User: A methionine on a helix of my target lies against several side chains of a nanobody. The target is a pyridoxamine 5'-phosphate oxidase N-terminal domain-containing protein from the Parcubacteria group.

Target: MNNKSKEEALDFLMSQKGGVISTVSNNQPHSAYVFYDADEDFSVYFGTVIESNKHSNIQENNKVAFVVQTVNPPKTIQIRGEAFEVKDTEVLKNALANYVDIAKDQIKNSAPVTKIDAHGNLILYKIKPNWIKWSDFSGSGEGLVGTILLGDSR

Starting nanobody: EVQLVESGGGLVQPGGSLRLSCAASGFKISHYAIAWFRQAPGKEREGVSGINQQYGNIYYADSVKGRFTISSDNAKNTVYLQMNSLRPEDTAVYYCARGRFKFWGIVDESNYKYWGKGTLVTVSS

A model of the two together, with the target as the first chain:
């Protein structure tokens, strides 16, 4: 994938609020909508609770898939990678504060995402991508489908 | 290349107003947390105000709340800080910064990766 397509893919990833994570346990898939944050290397961050299927599945098998898509315009980014628990205390503190704010807003005007309380049930995961597929059918992107193969950066 | 360029600083009397601008290039301001920090001589840099457009979060430090207003113009890729009722203790170099993340860490300095060179605001009679 050329640099223009990579910039477009990153711009899309940074423009959206939520996406779908897929996890596996005992050959059984599970999918859930999560609010996420992202980094310039296409790493994806999401929070979950210790009791969630997402958390228990990742403890067993940390291979995950992540998808963000829109219909108008028709754009999709697909990410495969490995999920690792984030241990950085500054990142965790900031994520907790933001998730508390998100939970308050969701009660008022909400979308169905994981509820997190302030008493340490938050687990923050980082998805380190090893494969990315960018699809843009908006017409301006010439209907192109680009695939980014990333070497294992870790 | 990610760049942030502050402007609008200057000398103003107590009670006056200034509007600071942060012109950004190399990214869309609507996709990242953007914040203003300030550093007075001999003091640690502190968060002043921040904005995350995707979630609609706006932050103000208690010392400036009600006097300062952060805003954005996505067409110009510029964030503004309107500073009213200025006080001598507002004297500082004001920095604009872009967060590492889309919406997390709005005022935590450690989460800000890209910084402007700053613009000096002096409030004195």
């Amino acid at each position: 994938m050329n640099n223009k397509s990579k910039e477009e893919a990153l711009d899309f990833l940074m423009s959206q609020k939520g996406g779908v994570i897929s996890t596996v346990s005992n050959n059984q898939p599970h999918s859930a909508y999560v609010f996420y944050d992202a980094d310039e290397d296409f790493s994806v961050y999401f929070g979950t609770v210790i009791e969630s299927n997402k958390h228990s599945n990742i403890q067993e098998n940390n291979k995950v898939a992540f998808v963000v898509q829109t219909v108008n315009p028709p754009k999709t980014i697909q990410i495969r990678g490995e999920a690792f628990e984030v241990k950085d205390t500054e990142v965790l503190k900031n994520a907790l504060a933001n998730y508390v704010d998100i939970a308050k807003d969701q009660i008022k005007n909400s979308a169905p995402v994981t509820k997190i309380d302030a008493h340490g049930n938050l687990i923050l995961y980082k998805i380190k991508p090893n494969w990315i597929k960018w699809s843009d059918f908006s017409g301006s992107g010439e209907g192109l489908v680009g695939t980014i193969l990333l070497g294992d950066s870790r | 290349e990610v760049q942030l360029v502050e402007s609008g600083g200057g000398l103003v009397q107590p009670g006056g107003s200034l509007r600071l601008s942060c012109a950004a290039s190399g990214f869309k301001i609507s996709h990242y947390a953007i914040a203003w920090f300030r550093q007075a001589p001999g003091k640690e840099r502190e968060g002043v105000s921040g904005i995350n457009q995707q979630y609609g979060n706006i932050y103000y430090a208690d010392s400036v709340k009600g006097r300062f207003t952060i805003s954005s113009d996505n067409a110009k890729n510029t964030v503004y800080l309107q500073m009213n009722s200025l006080r001598p203790e507002d004297t500082a170099v004001y920095y604009c910064a872009r967060g590492r993340f889309k919406f997390w860490g709005i005022v935590d300095e450690s989460n800000y990766k890209y910084w402007g060179k700053g613009t000096l605001v002096t409030v004195s009679s």

Advisor: That is the target's M14, numbering each chain sequentially rather than by an antibody scheme. Every structure and binding verdict here is computed, not measured. Each variant is compared with the parent, the best design so far.

User: The binder's K113, in CDR3, forms a salt bridge with the target's E40. Would K to G at position 113 disrupt binding?

Advisor: Yes, binding is predicted to suffer. The variant has no reliable pose. Glycine gives up the charge pair and may also loosen the loop.

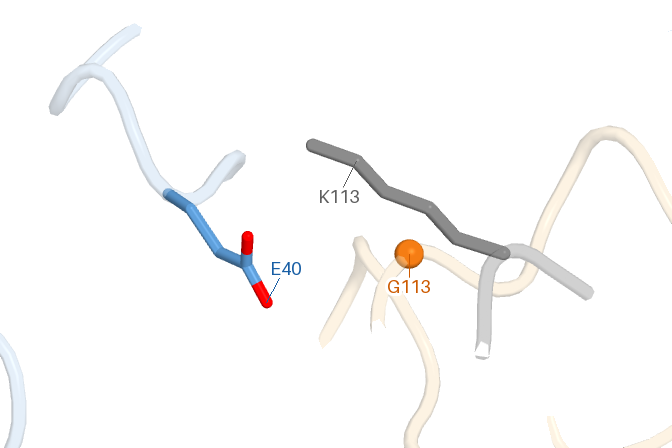
K to G at position 113 beside E40, with the old side chain gray, the new one orange and the target's residues blue. These views use one predicted model apiece and draw its polar contacts as dashes; the description keeps to bonds found in a majority of the models.

User: W104, in CDR3, rests against the target's Y45 and A95. Does binding get worse or better with W to K at position 104?

Advisor: Worse, most likely. No convincing complex emerges, perhaps because a charged side chain suits that largely nonpolar patch poorly.

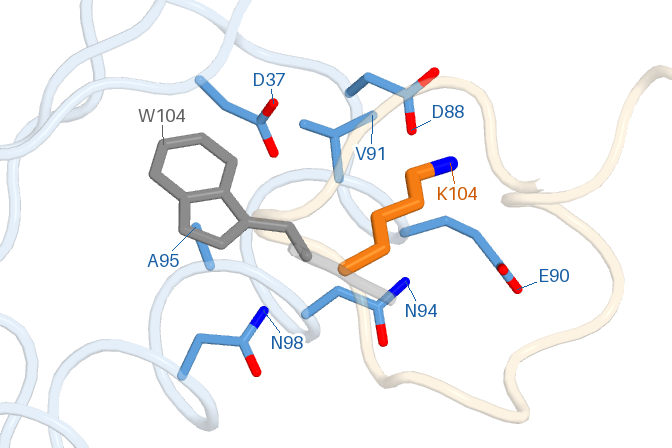
W to K at position 104, laid onto the parent's pose near D37, V91, N94 and A95.

User: S110, in CDR3, just grazes the target's E90. If we make S to T at position 110, do we lose affinity?

Advisor: No, predicted affinity is kept. Threonine makes no lasting contact, suggesting a peripheral position. The parent stays.

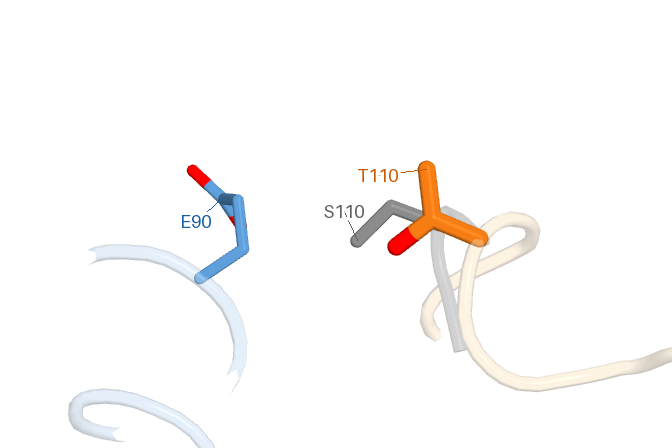
S to T at position 110, near E90.

User: K102, in CDR3, lies against the target's M14, Y36 and D37. It hydrogen-bonds to the backbones of Q16 and Y36, and its own backbone bonds to D37. Would K to L at position 102 disrupt binding?

Advisor: Yes, the prediction is weaker binding, with no trustworthy pose. Leucine is hydrophobic like lysine's stem, but lacks the amino tip that probably anchors it to backbone carbonyls.

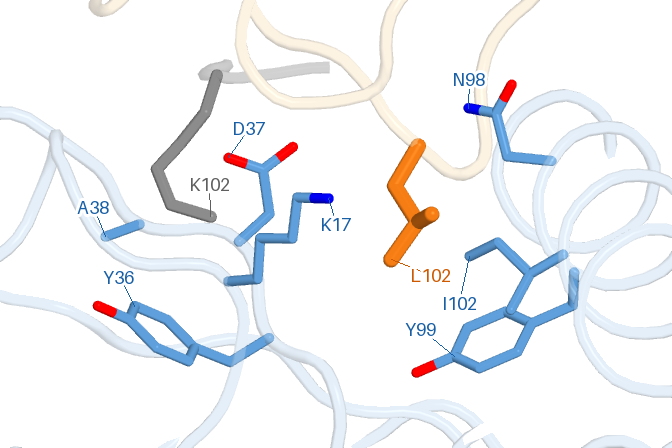
K to L at position 102, laid onto the parent's pose near Y36, D37, Y99 and I102.

User: H31, in CDR1, hydrogen-bonds to the target's D11 and touches D11, M14 and S15. Is H to V at position 31 better or worse?

Advisor: Worse, most likely. Its placement on the target becomes uncertain. Valine may be too short to cover this stretch of helix.

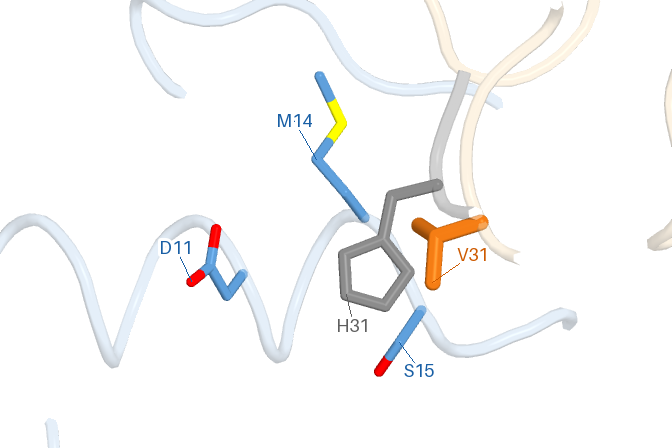
H to V at position 31, beside D11, M14 and S15.

User: Back to S110 and its glancing contact with E90. Does S to K at position 110 cost affinity?

Advisor: No, modelled affinity holds about level. Lysine meets E90 in a salt bridge, and the binder's F103 reaches the target's N98. An exposed charge pair may barely repay the water it displaces. Serine stays.

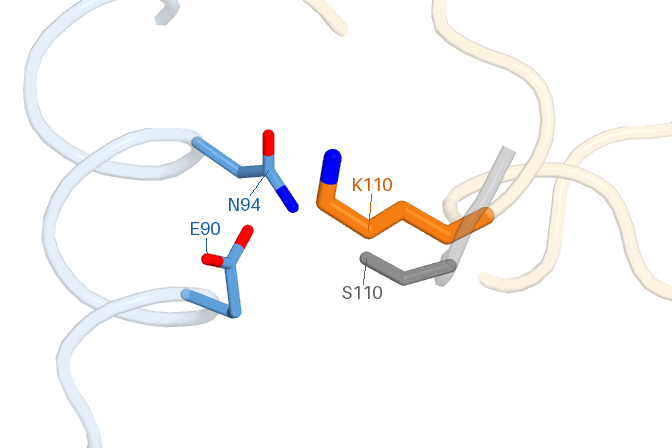
S to K at position 110, near E90 and N94.

User: Y114, in CDR3, leans on the target's E40 and hydrogen-bonds to it. Would Y to F at position 114 disrupt binding?

Advisor: Yes, binding is expected to weaken, and no dependable pose remains. Only the hydroxyl is removed, which suggests that its bond to E40 matters.

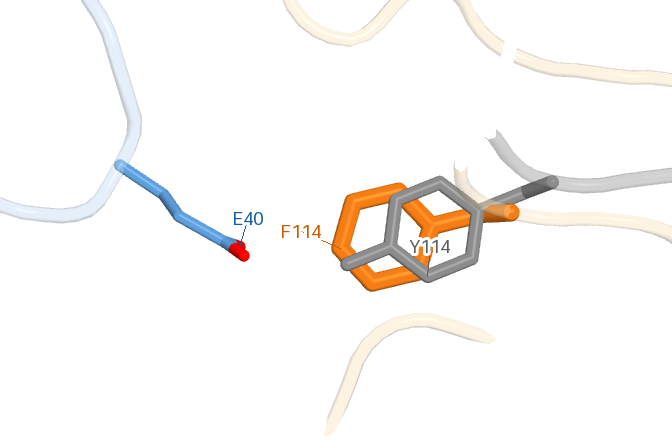
Y to F at position 114, beside E40.

User: Y32, in CDR1, sits against the target's M14. Does binding get worse or better with Y to N at position 32?

Advisor: Worse, most likely. The variant cannot be placed with confidence. A small amide is probably a poor substitute for tyrosine against methionine.

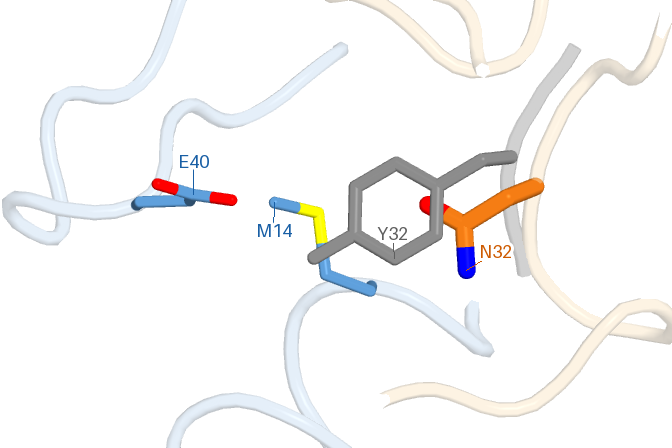
Y to N at position 32, near M14 and E40.

User: N111, in CDR3, only brushes the target's N94. If we make N to L at position 111, do we lose affinity?

Advisor: No, we are predicted to gain it. Leucine settles against E90 and N94, plausibly covering that helix better. Elsewhere, the binder's N57 bonds to D101, its F101 reaches V91 and its F103 reaches N98. This variant becomes the parent.

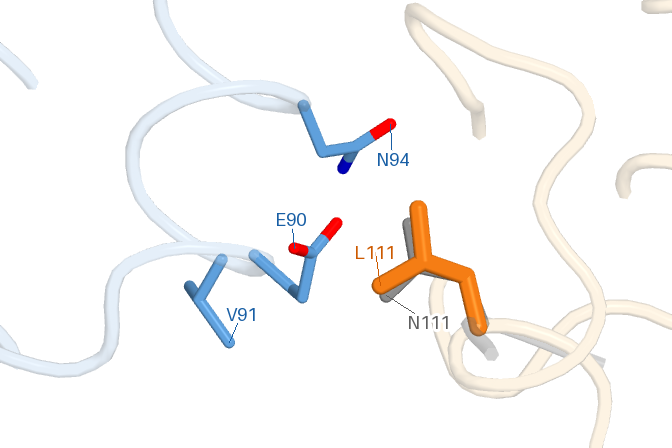
N to L at position 111, beside E90, V91 and N94.

User: D108, in CDR3, sits close to the target's E90, another acid. Would D to S at position 108 disrupt binding?

Advisor: No, it enhances predicted binding. Serine hydrogen-bonds to E90, apparently turning repulsion into attraction. The binder's I106 also gains contact with N94, including a backbone hydrogen bond. S108 joins L111 in the parent.

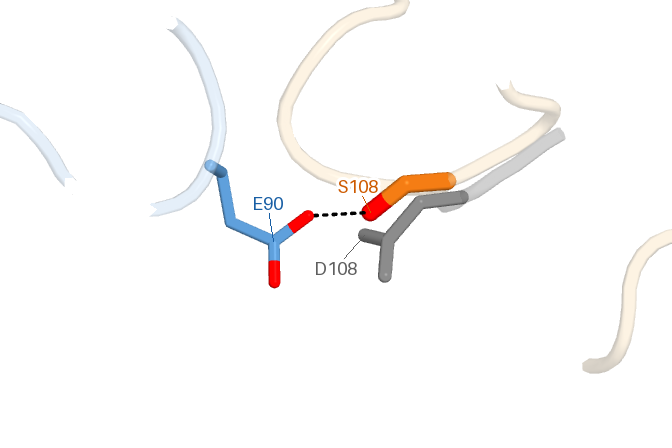
D to S at position 108, beside E90.

User: Y32 still rests on M14. Is Y to F at position 32 worse or better?

Advisor: Worse, most likely. Phenylalanine keeps the M14 contact, but the binder's I106 loses its hold on N94. The ring alone seems insufficient, though the contacts don't explain why the hydroxyl matters.

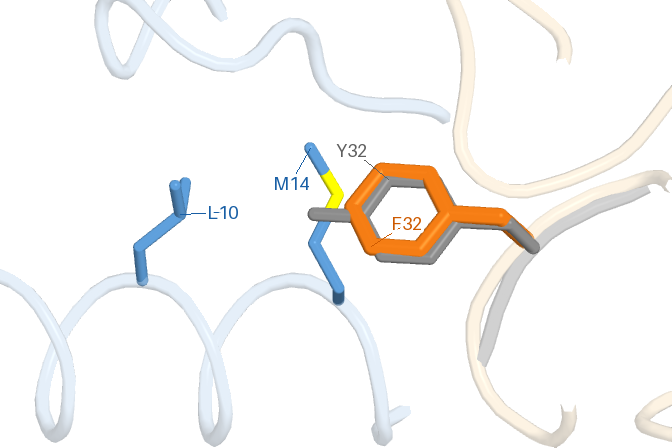
Y to F at position 32, near L10 and M14.

User: F101, in CDR3, touches the target's D37, D39, Y45 and V91. If we make F to Y at position 101, does affinity drop?

Advisor: No, computed affinity is about the same. Tyrosine keeps all but V91 and adds no hydrogen bond, so the ring probably does the work. Phenylalanine stays.

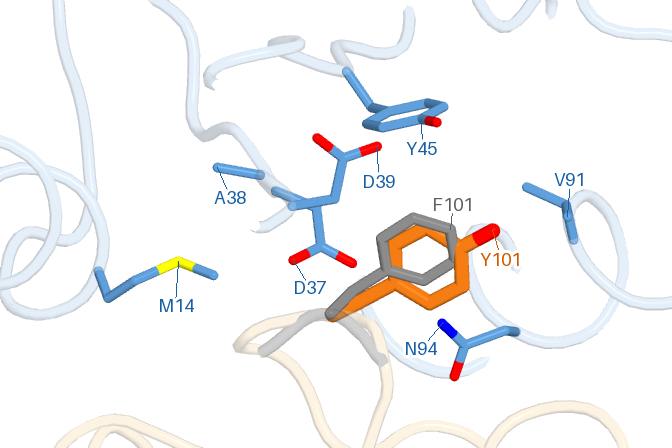
F to Y at position 101, among D37, D39, Y45 and V91.

User: Would Y to P at position 32, replacing the ring that lies on M14, disrupt binding?

Advisor: Yes, modelled binding weakens. Proline has no persistent contact with the target. It probably lacks the reach, and may also bend CDR1.

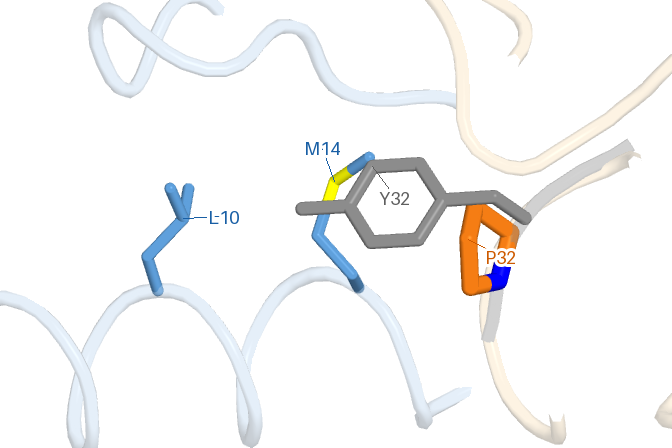
Y to P at position 32, near L10 and M14.

User: In this parent, H31 bonds to D11 and touches M14 and S15. Does H to I at position 31 make binding worse or better?

Advisor: Most likely neither. Isoleucine lies against D11 and M14 without the hydrogen bond, while the binder's Q54 loses a backbone bond to K17. Its extra carbon may supply coverage that valine lacks, although their parents differ too. Histidine stays.

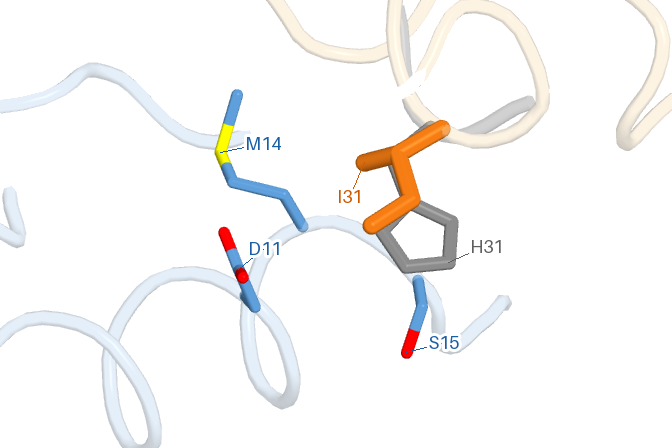
H to I at position 31, beside D11, M14 and S15.

User: R98, in CDR3, forms a salt bridge with the target's E40. Do we lose affinity with R to K at position 98?

Advisor: Yes, predicted affinity falls. Yet the salt bridge survives, and the binder's Q54 gains a bond to the backbone of S15. The contacts don't account for the loss; arginine's broad, forked tip may hold the carboxylate better.

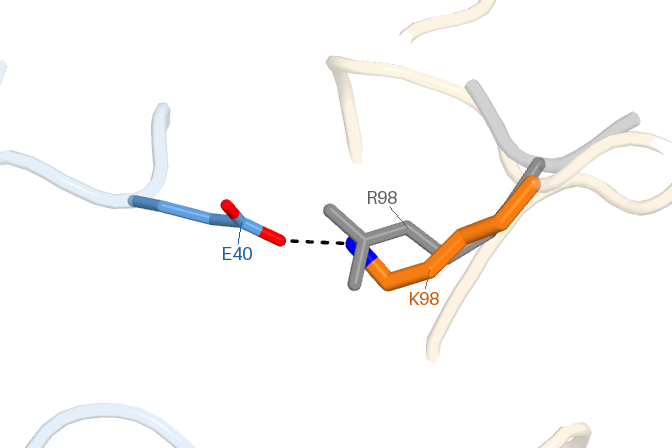
R to K at position 98, beside E40.

User: In the current parent, W104 only skims the target's N94, N98 and D101. Would W to M at position 104 disrupt binding?

Advisor: No, predicted binding improves greatly. The backbone of M104 hydrogen-bonds to N98, while the binder's F103 gains a backbone bond to N94 and contact with Y99. A slimmer side chain, free of lysine's charge, may let the loop settle against the helix. This becomes the parent.

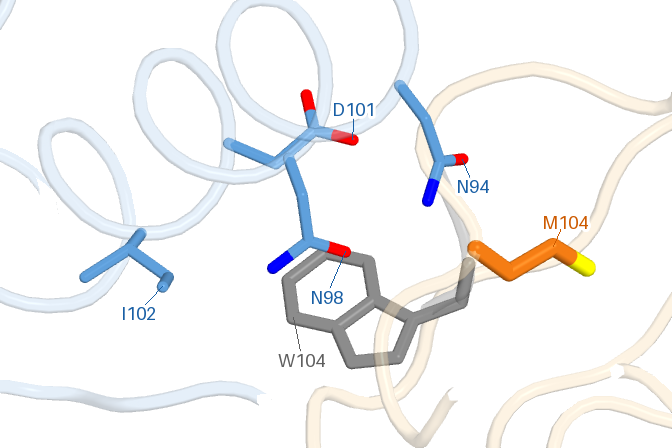
W to M at position 104, near N94, N98, D101 and I102.

User: N57, in CDR2, hydrogen-bonds to the target's D101. Is binding worse or better with N to H at position 57?

Advisor: Most likely neither. Histidine touches D101 without that bond, and the binder's Q54 slips off S15. The bond seems replaceable by simple contact, but asparagine stays.

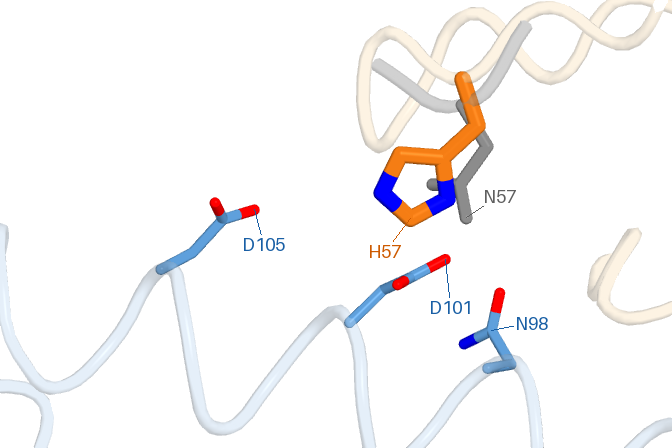
N to H at position 57, near N98, D101 and D105.

User: If N to R at position 57 replaces that same partner of D101, do we lose affinity?

Advisor: Yes, affinity is expected to fall. Arginine touches D101 and forms salt bridges with the target's D101 and D105. However, the binder's Q54 loses S15, and F103 loses both Y36 and its backbone bond to N94. Fitting the long side chain may shift more valuable contacts.

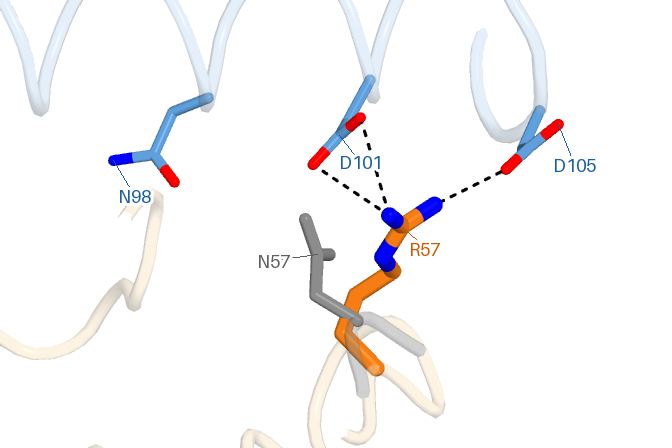
N to R at position 57, near N98, D101 and D105.

User: Which design is best overall, and what does this target want?

Advisor: The best carries three mutations: N to L at position 111, D to S at position 108 and W to M at position 104. Its modelled interface is confident, and its predicted binding is far better than at the start.

Final nanobody: EVQLVESGGGLVQPGGSLRLSCAASGFKISHYAIAWFRQAPGKEREGVSGINQQYGNIYYADSVKGRFTISSDNAKNTVYLQMNSLRPEDTAVYYCARGRFKFMGIVSESLYKYWGKGTLVTVSS

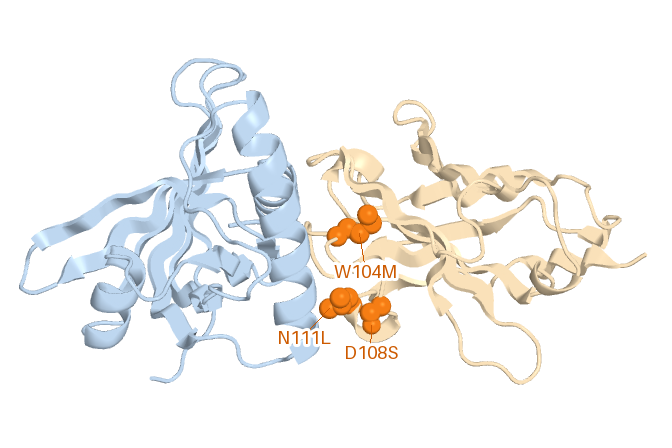
The final complex, with the target pale blue, the binder pale orange and side chains that differ from the start as orange spheres.

The predictions favor keeping the binder's K102 to reach the target's backbone, and R98, K113 and Y114 around its E40. At M14, they favor tyrosine at binder position 32 and histidine or isoleucine at 31. Either phenylalanine or tyrosine at 101 suits the strand surface around D37 and Y45.

Along the target's helix from E90 to N98, they favor leucine at binder position 111, a small neutral hydrogen-bonding residue at 108 and flexible methionine at 104.

They disfavor an acid facing E90, lysine at 104, arginine at 57, valine at 31, and removing the hydroxyl from Y32 or Y114. An added salt bridge alone is no reason to expect tighter binding here.